# Nanobody variants against a nuclear transport factor 2 family protein

The target was a nuclear transport factor 2 family protein from Actinomycetes.

Target sequence: MTSSYGDDVARISQLRSEYSWAYDSADAHAFAQLFAPDGVCDLGDWGVFRARGEIQAGIAAQTVAPDPLPATVHSVTTPRITVDGDTATGSWYVTVYHQPREGDTHPVRFVGRYFDRYRRLPEGWRFESVRLDPYWFAGY

Starting nanobody, numbered sequentially: QLQLVESGGGLVQAGGSLRLSCTASGSTRSMGWFRQGPGKEREFVAYIITVNGKTYYADSVKGRFTISRDNAKNTLYLQMNSLKSEDTAVYYCAAIPRYGNPNFVWGKGTRVTVSS

Every structure and binding outcome here was computed, and none was measured.

## Variant 1: F104L

The binder was modified through F104L, and its predicted affinity fell. Phe104, in CDR3, had lain against the target's strand residue Phe49 and helix residues Glu54, Ala57 and Gly58. With leucine no reliable complex emerged, perhaps because the smaller side chain could not bridge strand and helix. The starting design remained the incumbent.

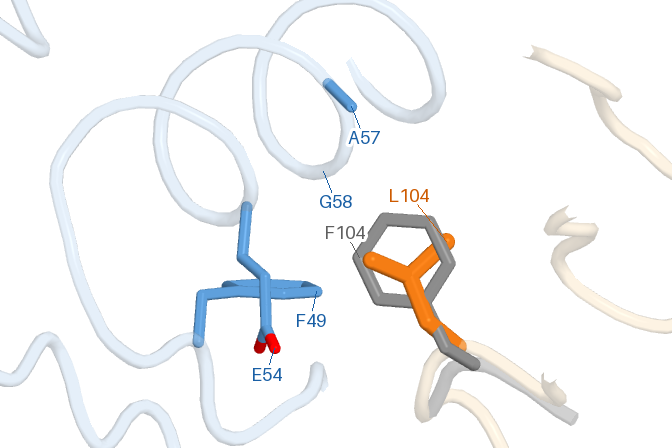
F104L beside target Phe49, Glu54, Ala57 and Gly58, with the old side chain gray, the new one orange and target residues blue. Only one of the repeated predictions is pictured each time, with dashes for its possible hydrogen bonds; the discussion ignores those that don't recur across predictions.

## Variant 2: S30G and F104L

Modelling suggested that S30G with F104L greatly enhanced recognition of the target, and this variant became the incumbent. Ser30, in CDR1, had only grazed target Ala61, and Gly30 made no lasting contact. Leu104 kept just target Glu54. Since F104L alone had hurt, the gain pointed to S30G, although the contacts did not explain it. Glycine may have let the loop settle more comfortably beside the helix.

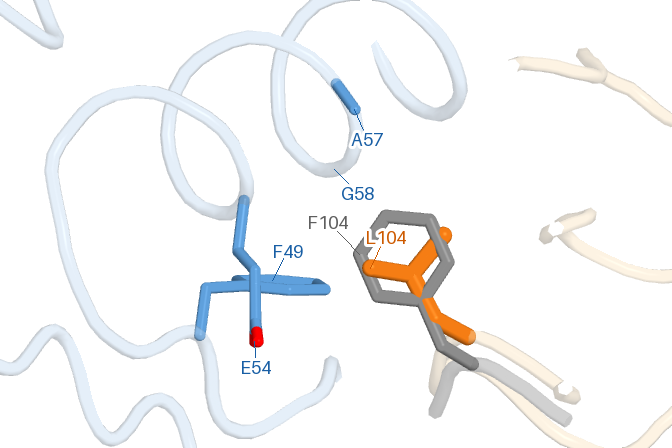
F104L with target Phe49, Glu54, Ala57 and Gly58.

## Variant 3: I96L and N103D

I96L with N103D was worth a look because it severely impaired predicted binding. In CDR3, Ile96 had rested on target Ala61, while Asn103 had hydrogen-bonded to the backbone of target Val48. The variant could not be placed with confidence. Aspartate adds a charge and lacks asparagine's hydrogen-bond donor, a plausible cause, but the two mutations were not separated.

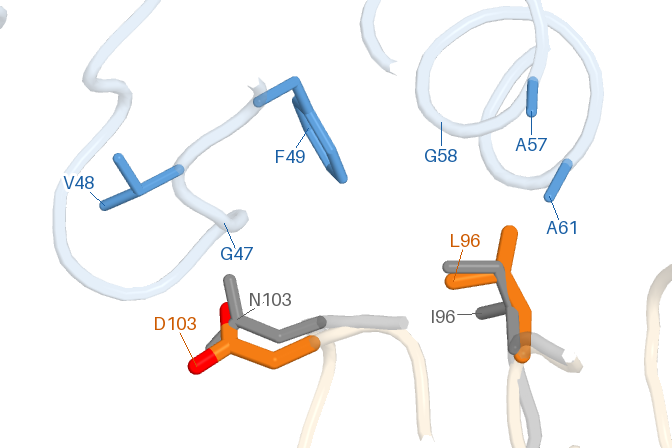
N103D and I96L laid onto the earlier design's pose, with target Gly47, Val48, Phe49, Ala57, Gly58 and Ala61.

## Variant 4: Y56F and L104I

Against the incumbent, Y56F with L104I came out far worse in the prediction. Tyr56, at the end of the CDR2 hairpin, had touched target Ala28, Gln56 and Ala60, and Leu104 had met target Glu54. Removing a hydroxyl and moving a side-chain branch left no dependable binding mode, and this pair alone could not apportion the blame.

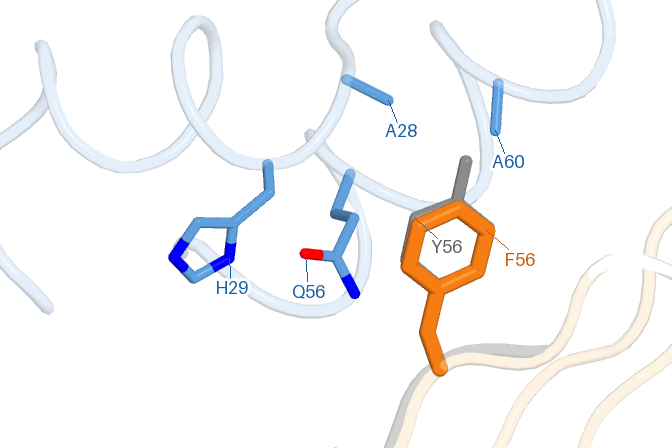
Y56F laid onto the earlier design's pose, with target Ala28, His29, Gln56 and Ala60.

## Variant 5: P102S

The P102S variant was compared with the incumbent, and its computed binding was judged worse. Pro102, in CDR3, had covered target Asp45, Trp46 and Gly47, where a loop enters a strand. Serine kept Trp46 and reached target Gln62. Elsewhere, binder Ile96 gained target Gly58 and binder Tyr56 lost target Gln56, suggesting that the interface shifted without the rigid proline ring.

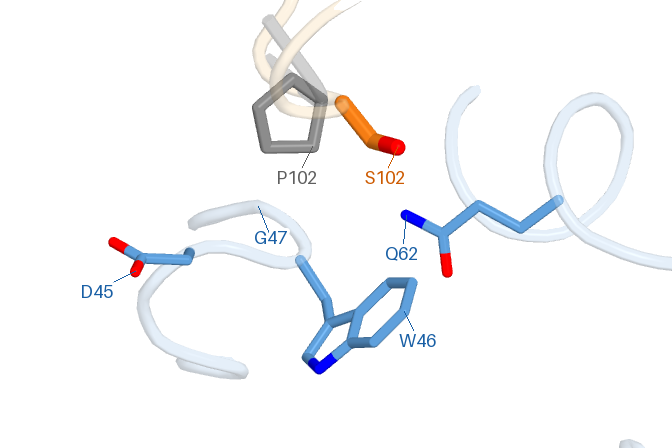
P102S with target Asp45, Trp46, Gly47 and Gln62.

## Variant 6: N103T

With N103T, the binder's predicted affinity fell steeply. Asn103 had bonded to the backbone of target Val48, and the threonine variant found no convincing pose. Threonine can hydrogen-bond too, but its short, branched side chain probably suited the approach to the strand poorly.

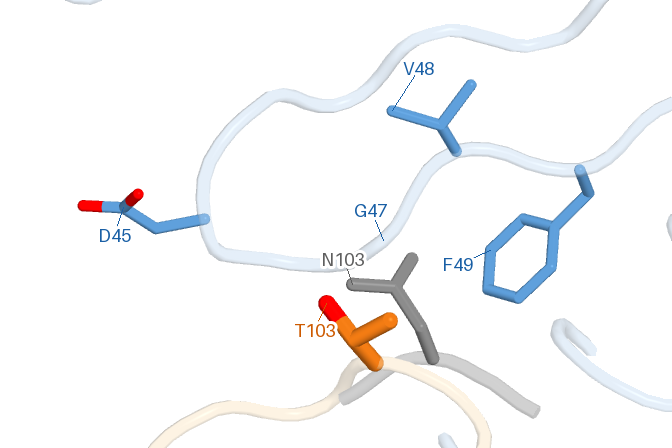
N103T with target Asp45, Gly47, Val48 and Phe49.

## Variant 7: Y56F

The model suggested that Y56F alone strongly hindered recognition. Tyrosine's packing against target Ala28, Gln56 and Ala60 gave way to an uncertain complex. The hydroxyl apparently mattered, though no hydrogen bond was seen that would explain why. This mutation could have accounted for variant 4, leaving the effect of L104I unknown.

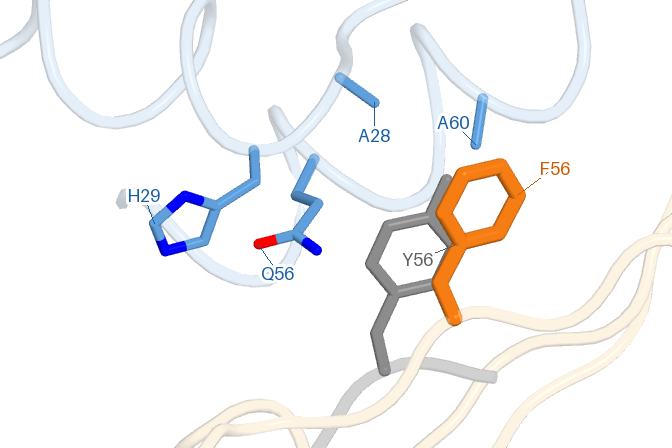
Y56F with target Ala28, His29, Gln56 and Ala60.

## Variant 8: I49V

I49V deserved attention because it greatly improved predicted binding, and it joined S30G and F104L in the incumbent. At this CDR2 position, valine sat against target Ala60 as isoleucine had. The new contact came from nearby binder Tyr47, which hydrogen-bonded to the backbone of target Ala57. Trimming one carbon may have let the binder seat closer to the helix.

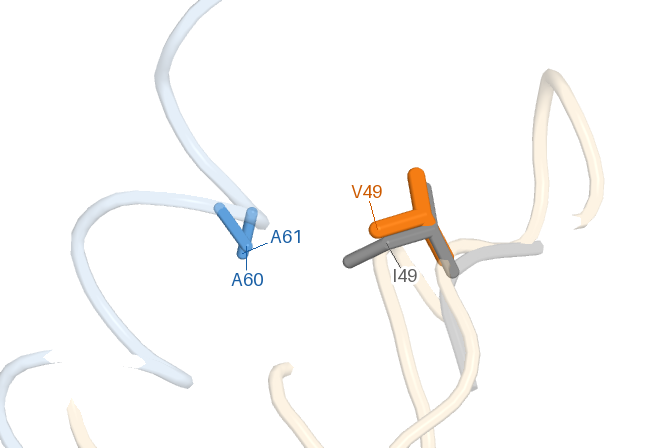
I49V with target Ala60 and Ala61.

## Variant 9: L104A

Relative to the new incumbent, L104A was predicted to bind far worse. Leu104 had leaned on target Glu54, and with alanine the complex was poorly defined. A lone methyl group was probably too short to reach the aliphatic part of that glutamate.

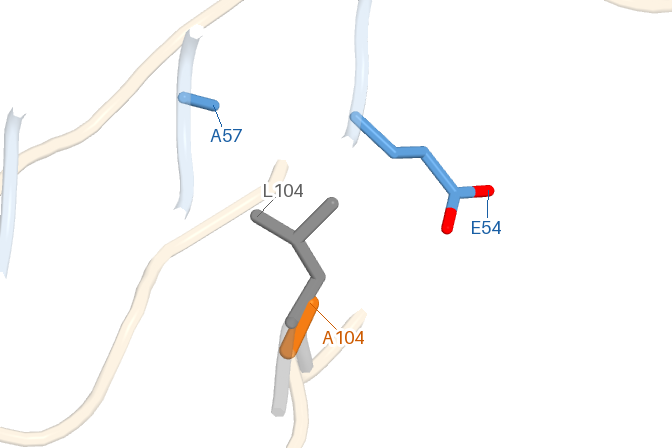
L104A laid onto the earlier design's pose, with target Glu54 and Ala57.

## Variant 10: P102A and N103L

The variant carrying P102A and N103L was weighed against the incumbent, and its modelled binding was far weaker. Pro102 had contacted target Trp46 and Gly47, next to the bond from Asn103 to target Val48. No trustworthy pose remained. Alanine loosens the backbone and leucine's side chain cannot hydrogen-bond, so either could have contributed.

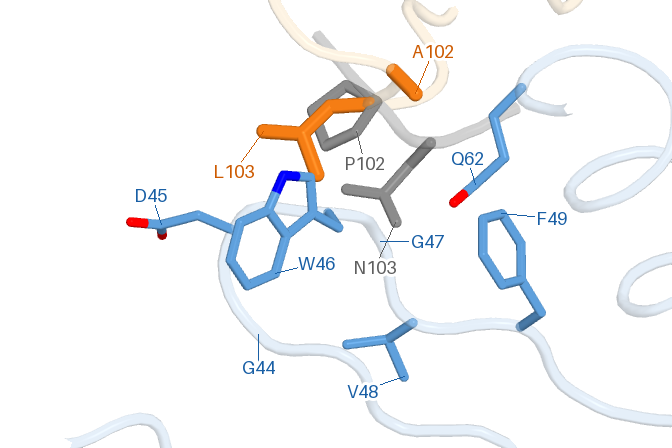
P102A and N103L with target Asp45, Trp46, Gly47, Val48 and Phe49.

## Variant 11: N103W and L104S

The binder was altered through N103W and L104S, and its expected affinity dropped sharply. The original residues had held the target's Val48 backbone and Glu54, respectively, whereas the variant had no settled placement. Tryptophan may have crowded the strand while serine gave up nonpolar packing, but their effects could not be disentangled.

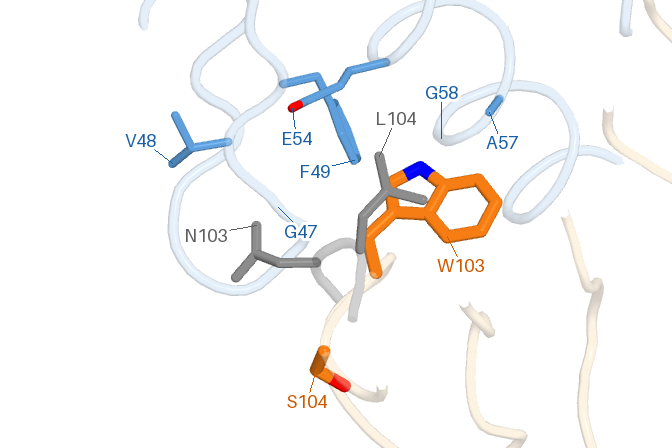
N103W and L104S with target Gly47, Val48, Phe49, Glu54, Ala57 and Gly58.

## Variant 12: Y47V

Modelling indicated that Y47V badly hindered recognition. Tyr47, at the start of CDR2, had lain across target Ala57 and Ala60 and bonded to the Ala57 backbone. Valine offers neither a broad ring nor a hydroxyl, which likely explained why no reliable complex was found.

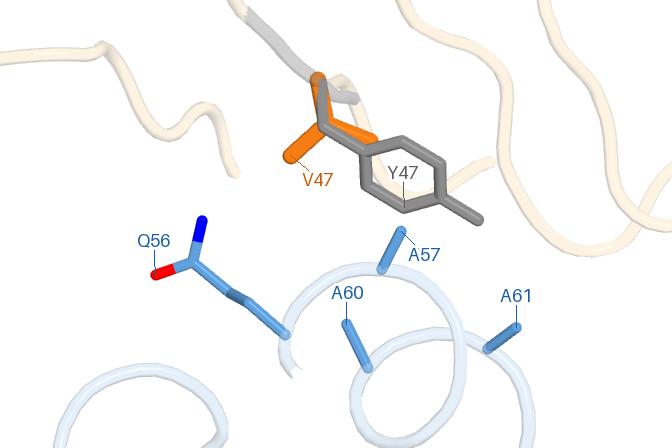
Y47V laid onto the earlier design's pose, with target Gln56, Ala57, Ala60 and Ala61.

## Variant 13: R29Y

R29Y merited a look because it greatly impaired computed binding. Tyrosine at this CDR1 position still touched target Ala61, as arginine had, but binder Val49 lost target Ala60. A stiff ring replacing a flexible chain may have propped the binder away from the helix.

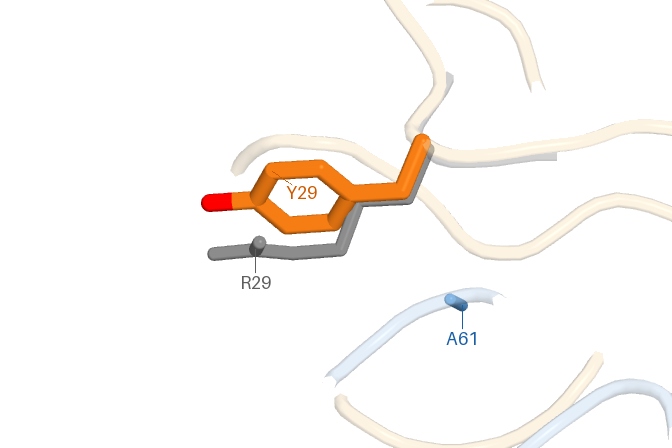
R29Y with target Ala61.

## Variant 14: Y47T and N103M

Set beside the incumbent, Y47T with N103M was predicted to be far worse. The mutations replaced both side chains that had bonded to the target backbone, at Ala57 and Val48, and the binder's placement became uncertain. Earlier single mutations had shown both positions to be sensitive, so neither could be singled out.

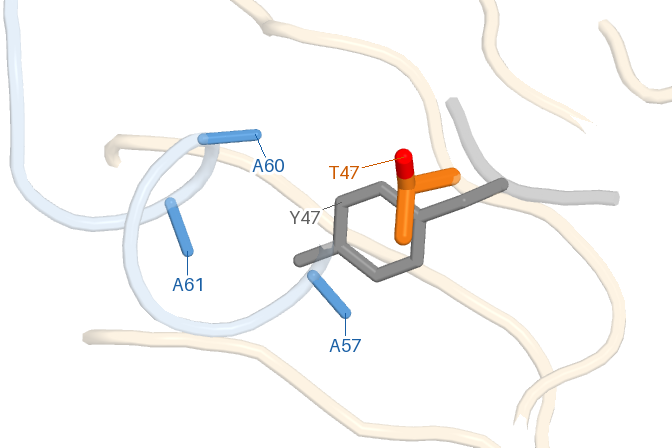
Y47T with target Ala57, Ala60 and Ala61.

## Variant 15: N103S

The N103S variant was assessed against the incumbent, and its predicted binding was judged much poorer. Serine nevertheless kept the hydrogen bond to the backbone of target Val48, so the contacts did not account for the loss. Asparagine's reach and amide geometry may have mattered beyond simply making that bond.

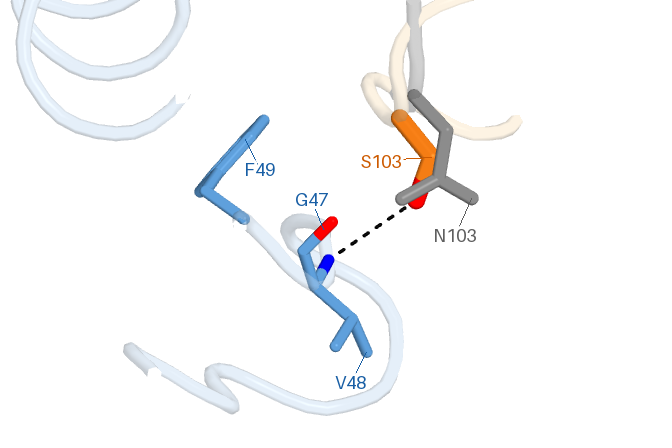
N103S with target Gly47, Val48 and Phe49.

## Variant 16: P102G

With P102G, the binder's modelled affinity fell a long way. Pro102 had nestled against target Trp46 and Gly47, and glycine yielded no credible pose. As with serine, losing the ring probably cost both packing surface and the stiffness that positioned binder Asn103.

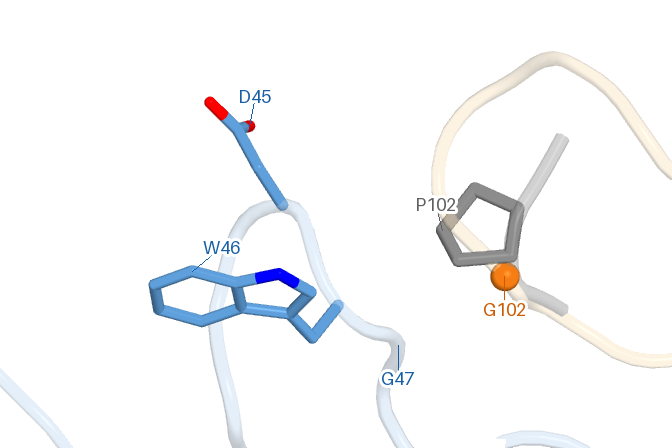
P102G with target Asp45, Trp46 and Gly47.

## The final design and what the target wants

The best design was variant 8, carrying S30G, I49V and F104L. It was predicted to bind far better than the start, with a confidently modelled interface.

Final sequence: QLQLVESGGGLVQAGGSLRLSCTASGSTRGMGWFRQGPGKEREFVAYIVTVNGKTYYADSVKGRFTISRDNAKNTLYLQMNSLKSEDTAVYYCAAIPRYGNPNLVWGKGTRVTVSS

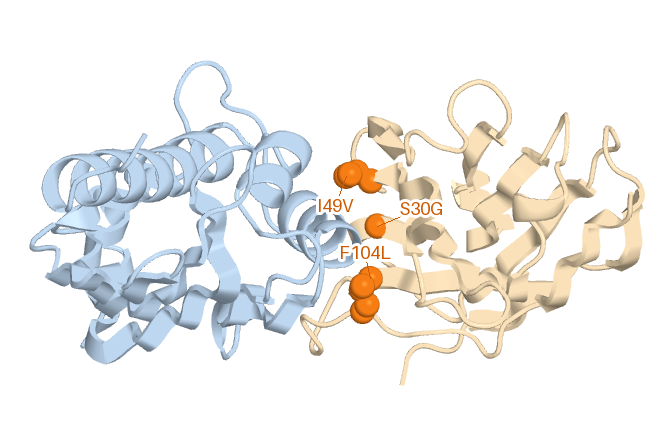
The final complex, with the target pale blue, the binder pale orange and side chains that differ from the start as orange spheres.

The target offered an alanine- and glycine-rich helix beside a strand with accessible backbone. Binder framework residues Phe34, Phe44 and Trp106 together covered target Gly53 and Glu54, and binder Ile96 met target Ala61, though none was tested individually.

Along the helix, the predictions favored a binder with tyrosine at 47 for packing and a backbone hydrogen bond, tyrosine at 56, compact valine at 49, flexible arginine at 29 and glycine at 30. Leucine served at 104 alongside Gly30, but phenylalanine was never tried in that background. Along the strand, they favored rigid proline at 102 and asparagine's amide at 103.

The predictions argued against a tyrosine ring at binder position 29, small side chains at 47 or 104, removing the Tyr56 hydroxyl, and every replacement tried for Pro102 or Asn103, even one that kept the hydrogen bond.